Mutating a minibinder against a Streptomyces GST N-terminal domain-containing protein

The target is a GST N-terminal domain-containing protein from Streptomyces: MPETTARSSLPCTPRIPCSADTPTPLVRGRIGVDRAGGFYPAPHRYELFLTEGCPESRALLSAVALLGLKGSVYVTTVPERPADAPEAHAALLSAYEATVHPFTGAPAVPALVDRWSGRLVSNHTADILDDLTGPLSEQVS

The starting design is a 67-residue minibinder: MSRKEMEKIAETLLTIRDVLGLSKRQLIRIFRRYLKKRGEYTEEEIERAIEEFEELLDEYLEERKKN

Structure prediction before any mutation:
């Protein structure tokens, strides 16, 4: 019996990592490039994946609330255990697999995903905030 | 905008700044966007609020340096 745990249950499913805690490949796509860039702003196009217990996720959620973006950007909070929300986890993993070649490891959050193409736009939190503040805020109203 | 509203927004933005490493310029840009989305302010009122907001941020940041 392993001596390393005092709990009666062990986590068997990998947890969704916060990008600050893992060397996940960095994707630096930006919103607002022309059609040649592929990610122009539109309401209900982008989905922001976050998780509880991640300071960067909480900061982005606060920014979304302050900027009034909950009605135009989808926000999905993925539980620590992917089994508690398997469809959200699968969507996030799919976006990484569609964008990073090869992708190995666990998909990290925060992550901004383009629902139209299924590709990951960015997992760089500062860039995500810039895009929320700028082009994604201009599309509201 | 009342001073109390501005203080609440500054506290929120400074919490975000502490996590994400934002510059003061980025905080002011977010505040300007917030004012524009409310649609209640002329351009002159926005610029005056920005000046007051920057001063408030400077005060808060100086207080944090003392600790």
């Amino acid at each position: 019996m392993p001596e390393t745990t005092a709990r009666s249950s062990l986590p068997c499913t990998p947890r969704i990592p916060c990008s600050a805690d893992t060397p996940t490949p960095l994707v630096r796509g930006r919103i607002g490039v022309d059609r040649a860039g592929g990610f122009y702003p539109a309401p209900h196009r982008y989905e922001l994946f976050l998780t509880e217990g991640c300071p960067e996720s909480r900061a982005l959620l606060s920014a979304v609330a302050l900027l009034g973006l909950k009605g135009s950007v989808y926000v999905t909070t993925v539980p620590e255990r992917p089994a508690d929300a398997p469809e959200a986890h699968a969507a996030l993993l799919s976006a990484y697999e569609a964008t990073v070649h090869p992708f190995t490891g666990a998909p990290a959050v925060p992550a901004l995903v383009d629902r139209w193409s299924g590709r990951l736009v960015s997992n760089h939190t500062a860039d995500i905030l810039d895009d929320l503040t700028g082009p994604l805020s201009e599309q509201v109203s | 905008m009342s001073r109390k509203e501005m203080e609440k927004i500054a506290e929120t933005l400074l919490t975000i700044r502490d996590v994400l490493g934002l510059s003061k310029r980025q905080l002011i840009r977010i505040f300007r966007r917030y004012l524009k989305k409310r649609g209640e302010y002329t351009e002159e009122e926005i610029e005056r609020a920005i000046e007051e907001f920057e001063e408030l941020l400077d005060e808060y940041l100086e207080e944090r340096k003392k600790n």

The site is a largely helical surface of the target. The binder's first helix lies along target residues from Pro55 to Leu66, and the following loop reaches target Leu129. Its second helix meets target Leu66, Leu67 and a stretch from Leu129 to Glu138.

All structures and binding outcomes here are computed predictions, not measurements. Each round mutates the incumbent, the best design so far.

1. Leu20Ser replaces a first-helix leucine that rests against target Glu56, Ala59 and Thr125. Relative to the incumbent, it greatly weakens the predicted association. Serine only grazes Glu56 and Thr125, and binder Val19 loses target Ala59, although binder Ile16 gains target Leu129. The small polar side chain probably leaves this patch uncovered.

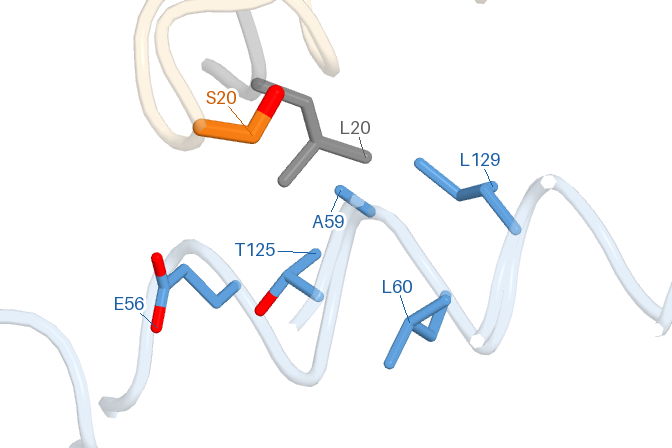
Leu20Ser near target Glu56, Ala59 and Thr125, with the old side chain gray, the new one orange and target residues blue. In every panel, a dashed line is a polar contact in that particular model; a bond that most other predictions lack is treated as absent in the text.

2. Leu22Phe alters the loop residue that touches target Leu129. Should it be adopted, the target is predicted to be held far more weakly. Phenylalanine cannot be placed reliably, so the contacts offer no explanation.

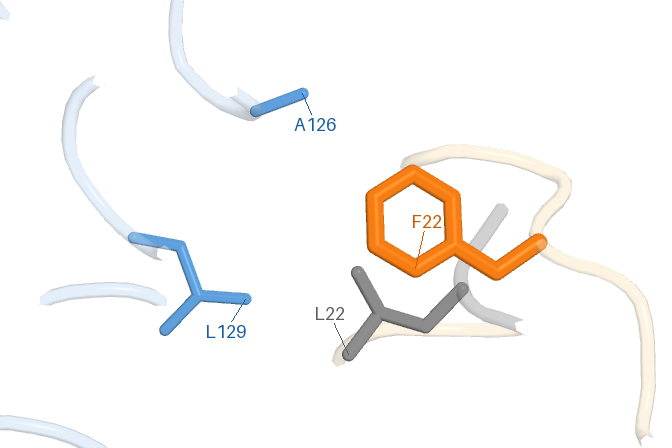
Leu22Phe beside target Ala126 and Leu129.

3. Leu13Trp enlarges a first-helix residue lying against target Leu66. With it, the binder is expected to bind much less tightly. The position of the tryptophan is uncertain, but its double ring may suit the space poorly.

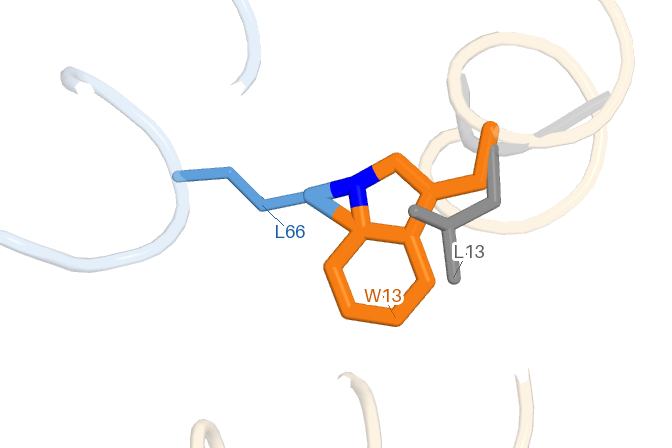
Leu13Trp beside target Leu66.

4. Consider Ile16Met, where the first helix meets target Ala59, Ser62 and Ala63. Predicted affinity is raised, and this design becomes the incumbent. Methionine keeps those partners and adds target Leu129, suggesting that its longer, flexible chain better spans the site. Elsewhere, binder Arg29 gains target Thr133, while binder Lys37 loses its hydrogen bond to the backbone of target Leu67.

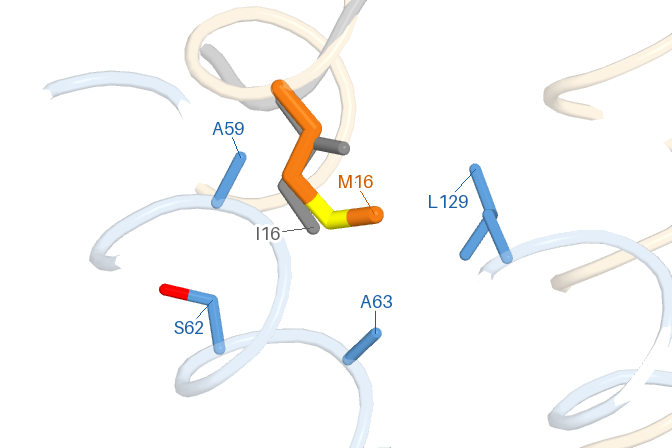
Ile16Met among target Ala59, Ser62, Ala63 and Leu129.

5. Ile9Leu moves the branch point of a first-helix side chain touching target Leu66. The short version: likely worse binding. Leucine still meets Leu66, but binder Arg33 no longer rests against target Ser137. A difference in fit is possible, though the contacts do not settle the cause.

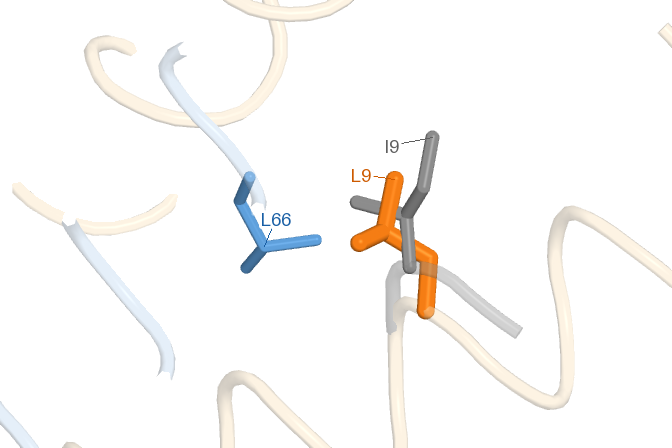
Ile9Leu beside target Leu66.

6. Lys37Asn shortens a second-helix residue lying against target Leu67 and Gly68. The predicted outcome is a large gain in binding, and the mutation joins Ile16Met in the incumbent. Asparagine hydrogen-bonds to the backbone of Leu67 and to target Ser137. Its short amide side chain appears well placed to link these two parts of the site.

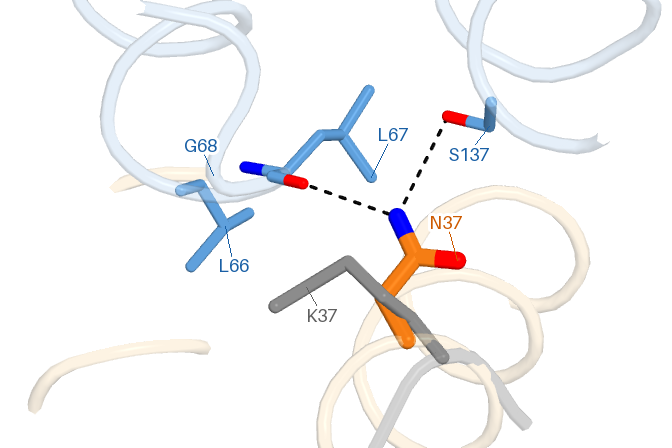
Lys37Asn near target Leu67, Gly68 and Ser137.

7. Thr15Asn changes a first-helix residue with no lasting target contact. It leaves the predicted association essentially unaltered, and the incumbent stands. Asparagine also finds no steady partner, which probably explains the tolerance.

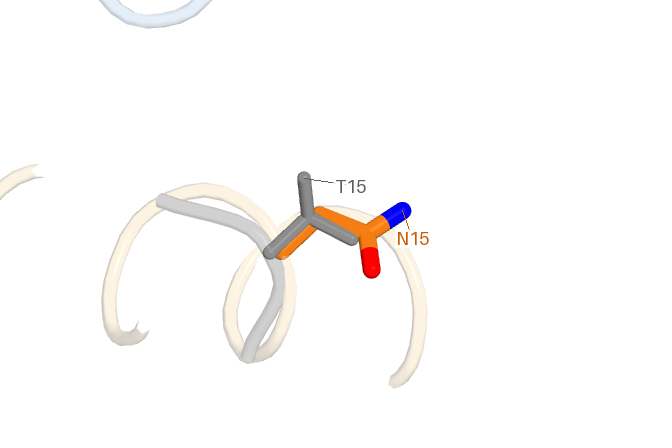
Thr15Asn, with no target residue near enough to draw.

8. Val19Ala trims a first-helix residue touching target Pro55 and Glu56. Were it adopted, the target would be expected to be held about equally tightly, so valine stays. Alanine keeps Pro55 alone, suggesting that the contact with Glu56 adds little.

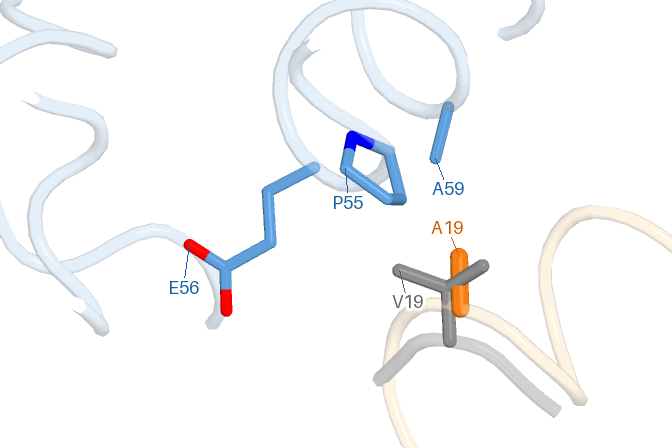
Val19Ala near target Pro55, Glu56 and Ala59.

9. Leu20Asp puts an acid where leucine covers target Glu56, Ala59 and Thr125. With it, the binder is expected to bind far less tightly. No dependable placement emerges for aspartate. Lost nonpolar bulk is a plausible cause, perhaps compounded by repulsion from Glu56.

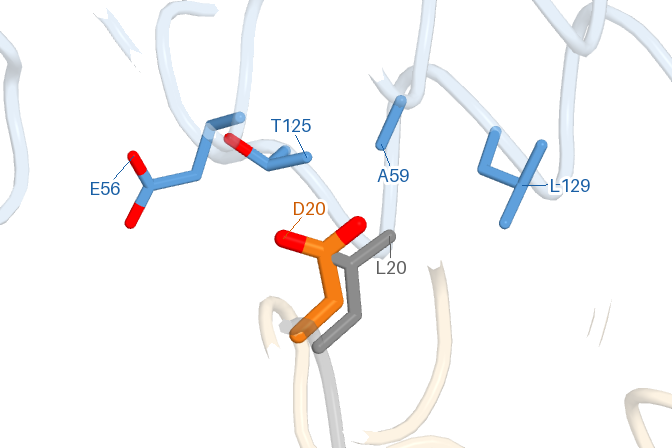
Leu20Asp near target Glu56, Ala59 and Thr125.

10. Consider Arg29His, which replaces a second-helix arginine that forms a salt bridge with target Asp130 and touches target Thr133. Predicted affinity is lowered. Histidine only brushes Thr133, though binder Val19 gains target Ala59. Being shorter and mostly uncharged, histidine may complement this acidic spot less well.

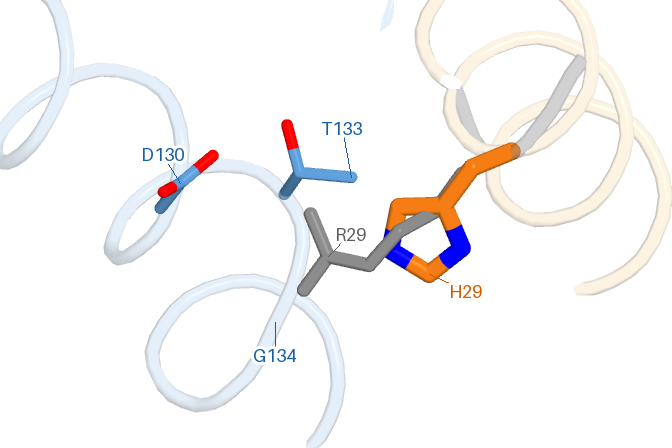
Arg29His near target Asp130 and Thr133.

11. Leu13Asp introduces a charge where leucine meets target Leu66. In short: likely much worse binding. Aspartate scarcely reaches Leu66, and a new contact between binder Val19 and target Ala59 does not compensate. A carboxylate, which is costly to remove from water, is probably a poor neighbor for leucine.

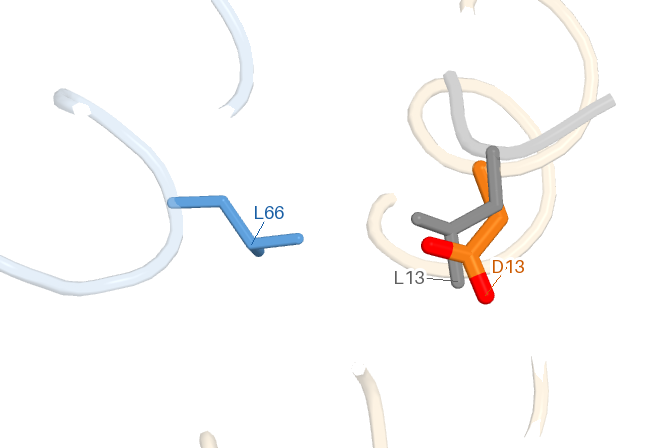
Leu13Asp beside target Leu66.

12. Leu20Thr exchanges the leucine over target Glu56, Ala59 and Thr125 for a small branched residue. The computed outcome is a large loss of binding. Threonine just skims Ala59 and Thr125, and binder Asn37 loses its hydrogen bond to target Ser137. Like serine and aspartate, threonine seems to lack the necessary nonpolar reach.

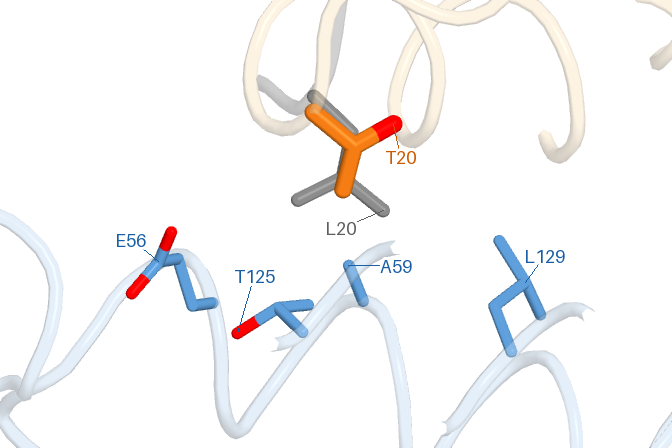
Leu20Thr near target Glu56, Ala59 and Thr125.

13. Leu13Phe places an aromatic ring where leucine touches target Leu66. Relative to the incumbent, it sharply weakens the modelled association. Phenylalanine keeps Leu66 and binder Val19 gains target Ala59, but binder Ile9 loses its own contact with Leu66. Taken with tryptophan and aspartate, this suggests that position 13 needs both leucine's shape and its nonpolar character.

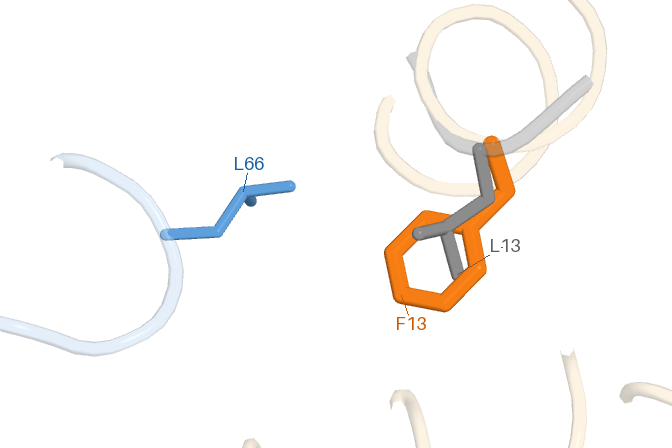
Leu13Phe beside target Leu66.

14. Arg29Tyr replaces the arginine that pairs with target Asp130 and lies against target Thr133. Should it be adopted, the target is predicted to be held more weakly. Tyrosine retains only Thr133, while binder Val19 gains target Ala59. As with histidine, a ring seems a poor substitute for a flexible, positive chain.

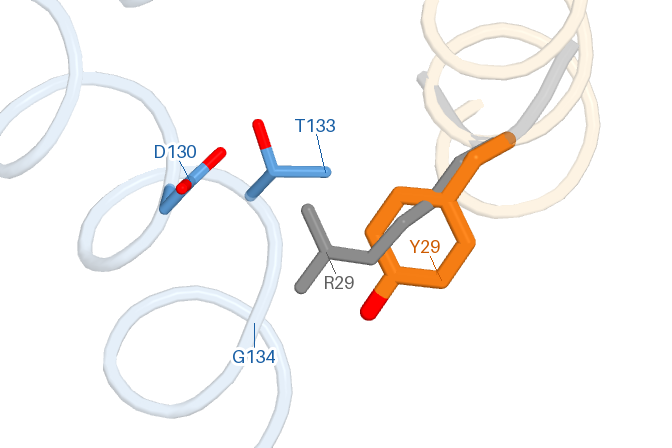
Arg29Tyr near target Asp130 and Thr133.

15. Arg33Glu reverses a charge on the second helix. The arginine touches target Leu67, Thr133 and Ser137, hydrogen-bonds to the Thr133 backbone and forms a salt bridge with target Glu138. With glutamate, the binder is expected to bind much less tightly. Only glancing contacts with Leu67, Thr133 and Ser137 remain, and binder Arg29 loses its bridge to target Asp130. Shorter reach and repulsion from Glu138 probably both contribute.

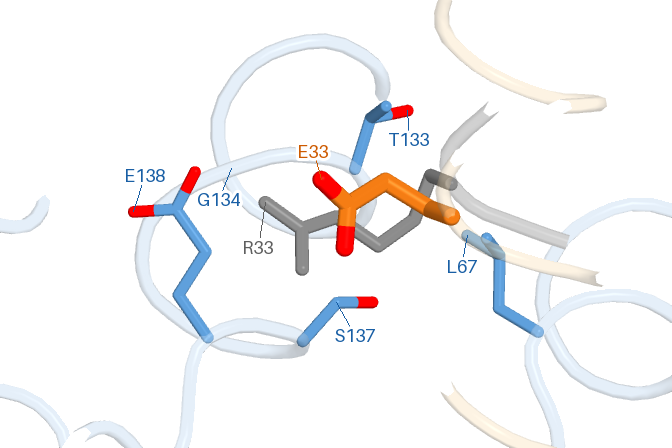
Arg33Glu among target Leu67, Thr133, Ser137 and Glu138.

16. Consider Arg33Met, a neutral replacement for the same arginine, with its bonds to target Thr133 and Glu138. Predicted affinity falls relative to the incumbent. Methionine lies against target Leu67, Thr133, Ser137 and Glu138 but makes neither the hydrogen bond nor the salt bridge. Packing apparently supplies only part of arginine's contribution.

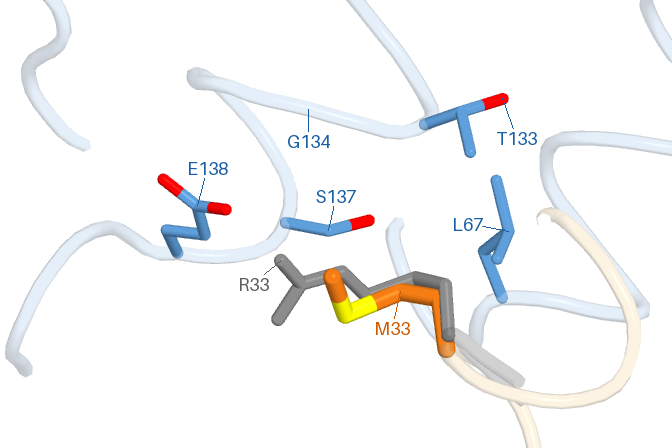
Arg33Met among target Leu67, Thr133, Ser137 and Glu138.

17. Leu22Met puts an unbranched chain at the loop's contact with target Leu129. The short version: likely worse binding. Methionine keeps Leu129, but binder Ile30 loses it, binder Arg29 loses its bridge to target Asp130, and binder Arg33 no longer packs against target Thr133. Leucine's shape may help seat the second helix.

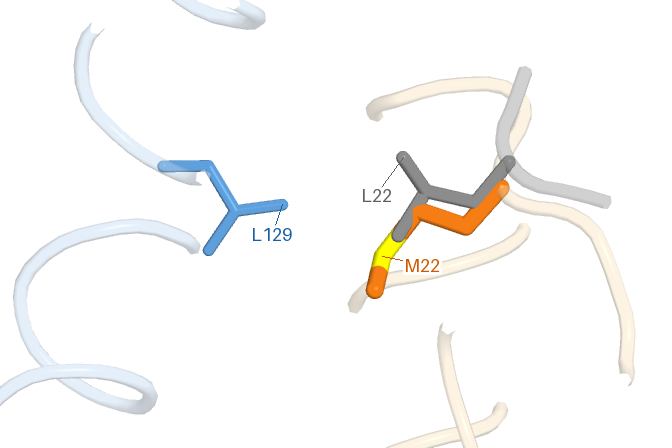
Leu22Met beside target Leu129.

18. Ile9Leu again replaces the isoleucine against target Leu66, now in a binder carrying Asn37. The predicted outcome is a loss of binding, as before. Leucine keeps Leu66 and no other contact changes, leaving the preference for isoleucine unexplained.

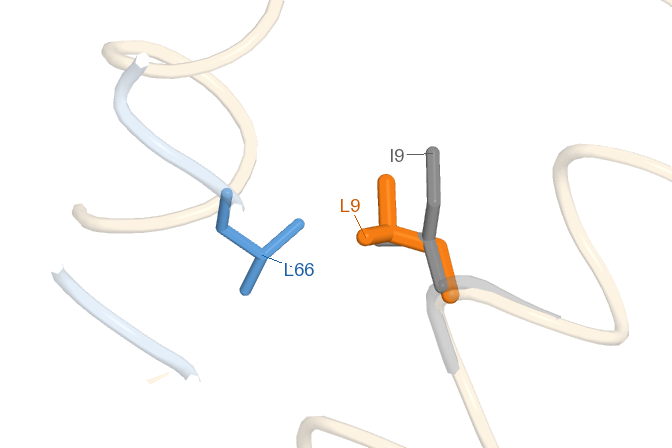
Ile9Leu beside target Leu66.

19. Arg29Lys swaps one positive residue for another where arginine meets target Asp130 and Thr133. It does not appreciably alter the predicted association, and the incumbent stands. Lysine touches Thr133 without forming the salt bridge. A flexible, positive chain near Asp130 may therefore matter more than the bridge itself.

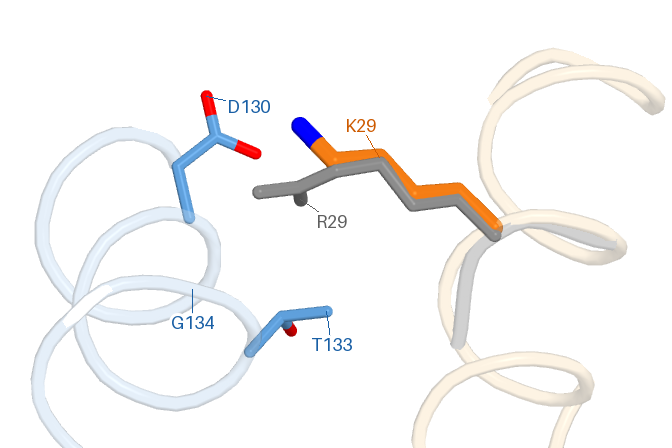
Arg29Lys near target Asp130 and Thr133.

The best design overall, predicted to bind far better than the start and with a confidently modelled interface, is Ile16Met + Lys37Asn: MSRKEMEKIAETLLTMRDVLGLSKRQLIRIFRRYLKNRGEYTEEEIERAIEEFEELLDEYLEERKKN

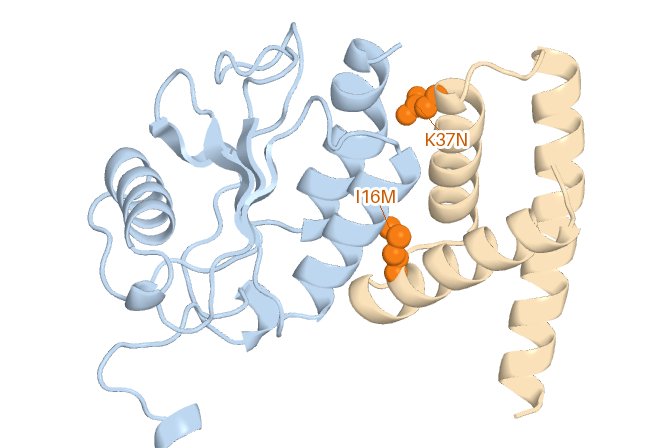
The final complex, with the target pale blue, the binder pale orange and binder Met16 and Asn37 as orange spheres.

Against this target, the predictions favor a closely fitted nonpolar core. On the binder, that means Ile9 and Leu13 against target Leu66, Met16 reaching from target Ala59, Ser62 and Ala63 to Leu129, Leu20 over target Glu56, Ala59 and Thr125, and Leu22 against target Leu129. Binder Ile30 and Tyr34 also touch this core but are untested.

On the binder's second helix, they favor well-placed polar groups: Asn37 to hydrogen-bond with target Leu67 and Ser137, Arg33 to engage target Thr133 and Glu138, and arginine or lysine at position 29, near target Asp130. The first helix tolerates asparagine at position 15 and alanine at 19.

The predictions argue against small polar or acidic residues at binder position 20, aromatic rings at 13, 22 and 29, and acids at 13 and 33. Methionine at 22 or 33 and leucine at 9 also lower predicted affinity, so keeping a contact is not always enough: the shape and chemistry of the side chain making it appear to matter too.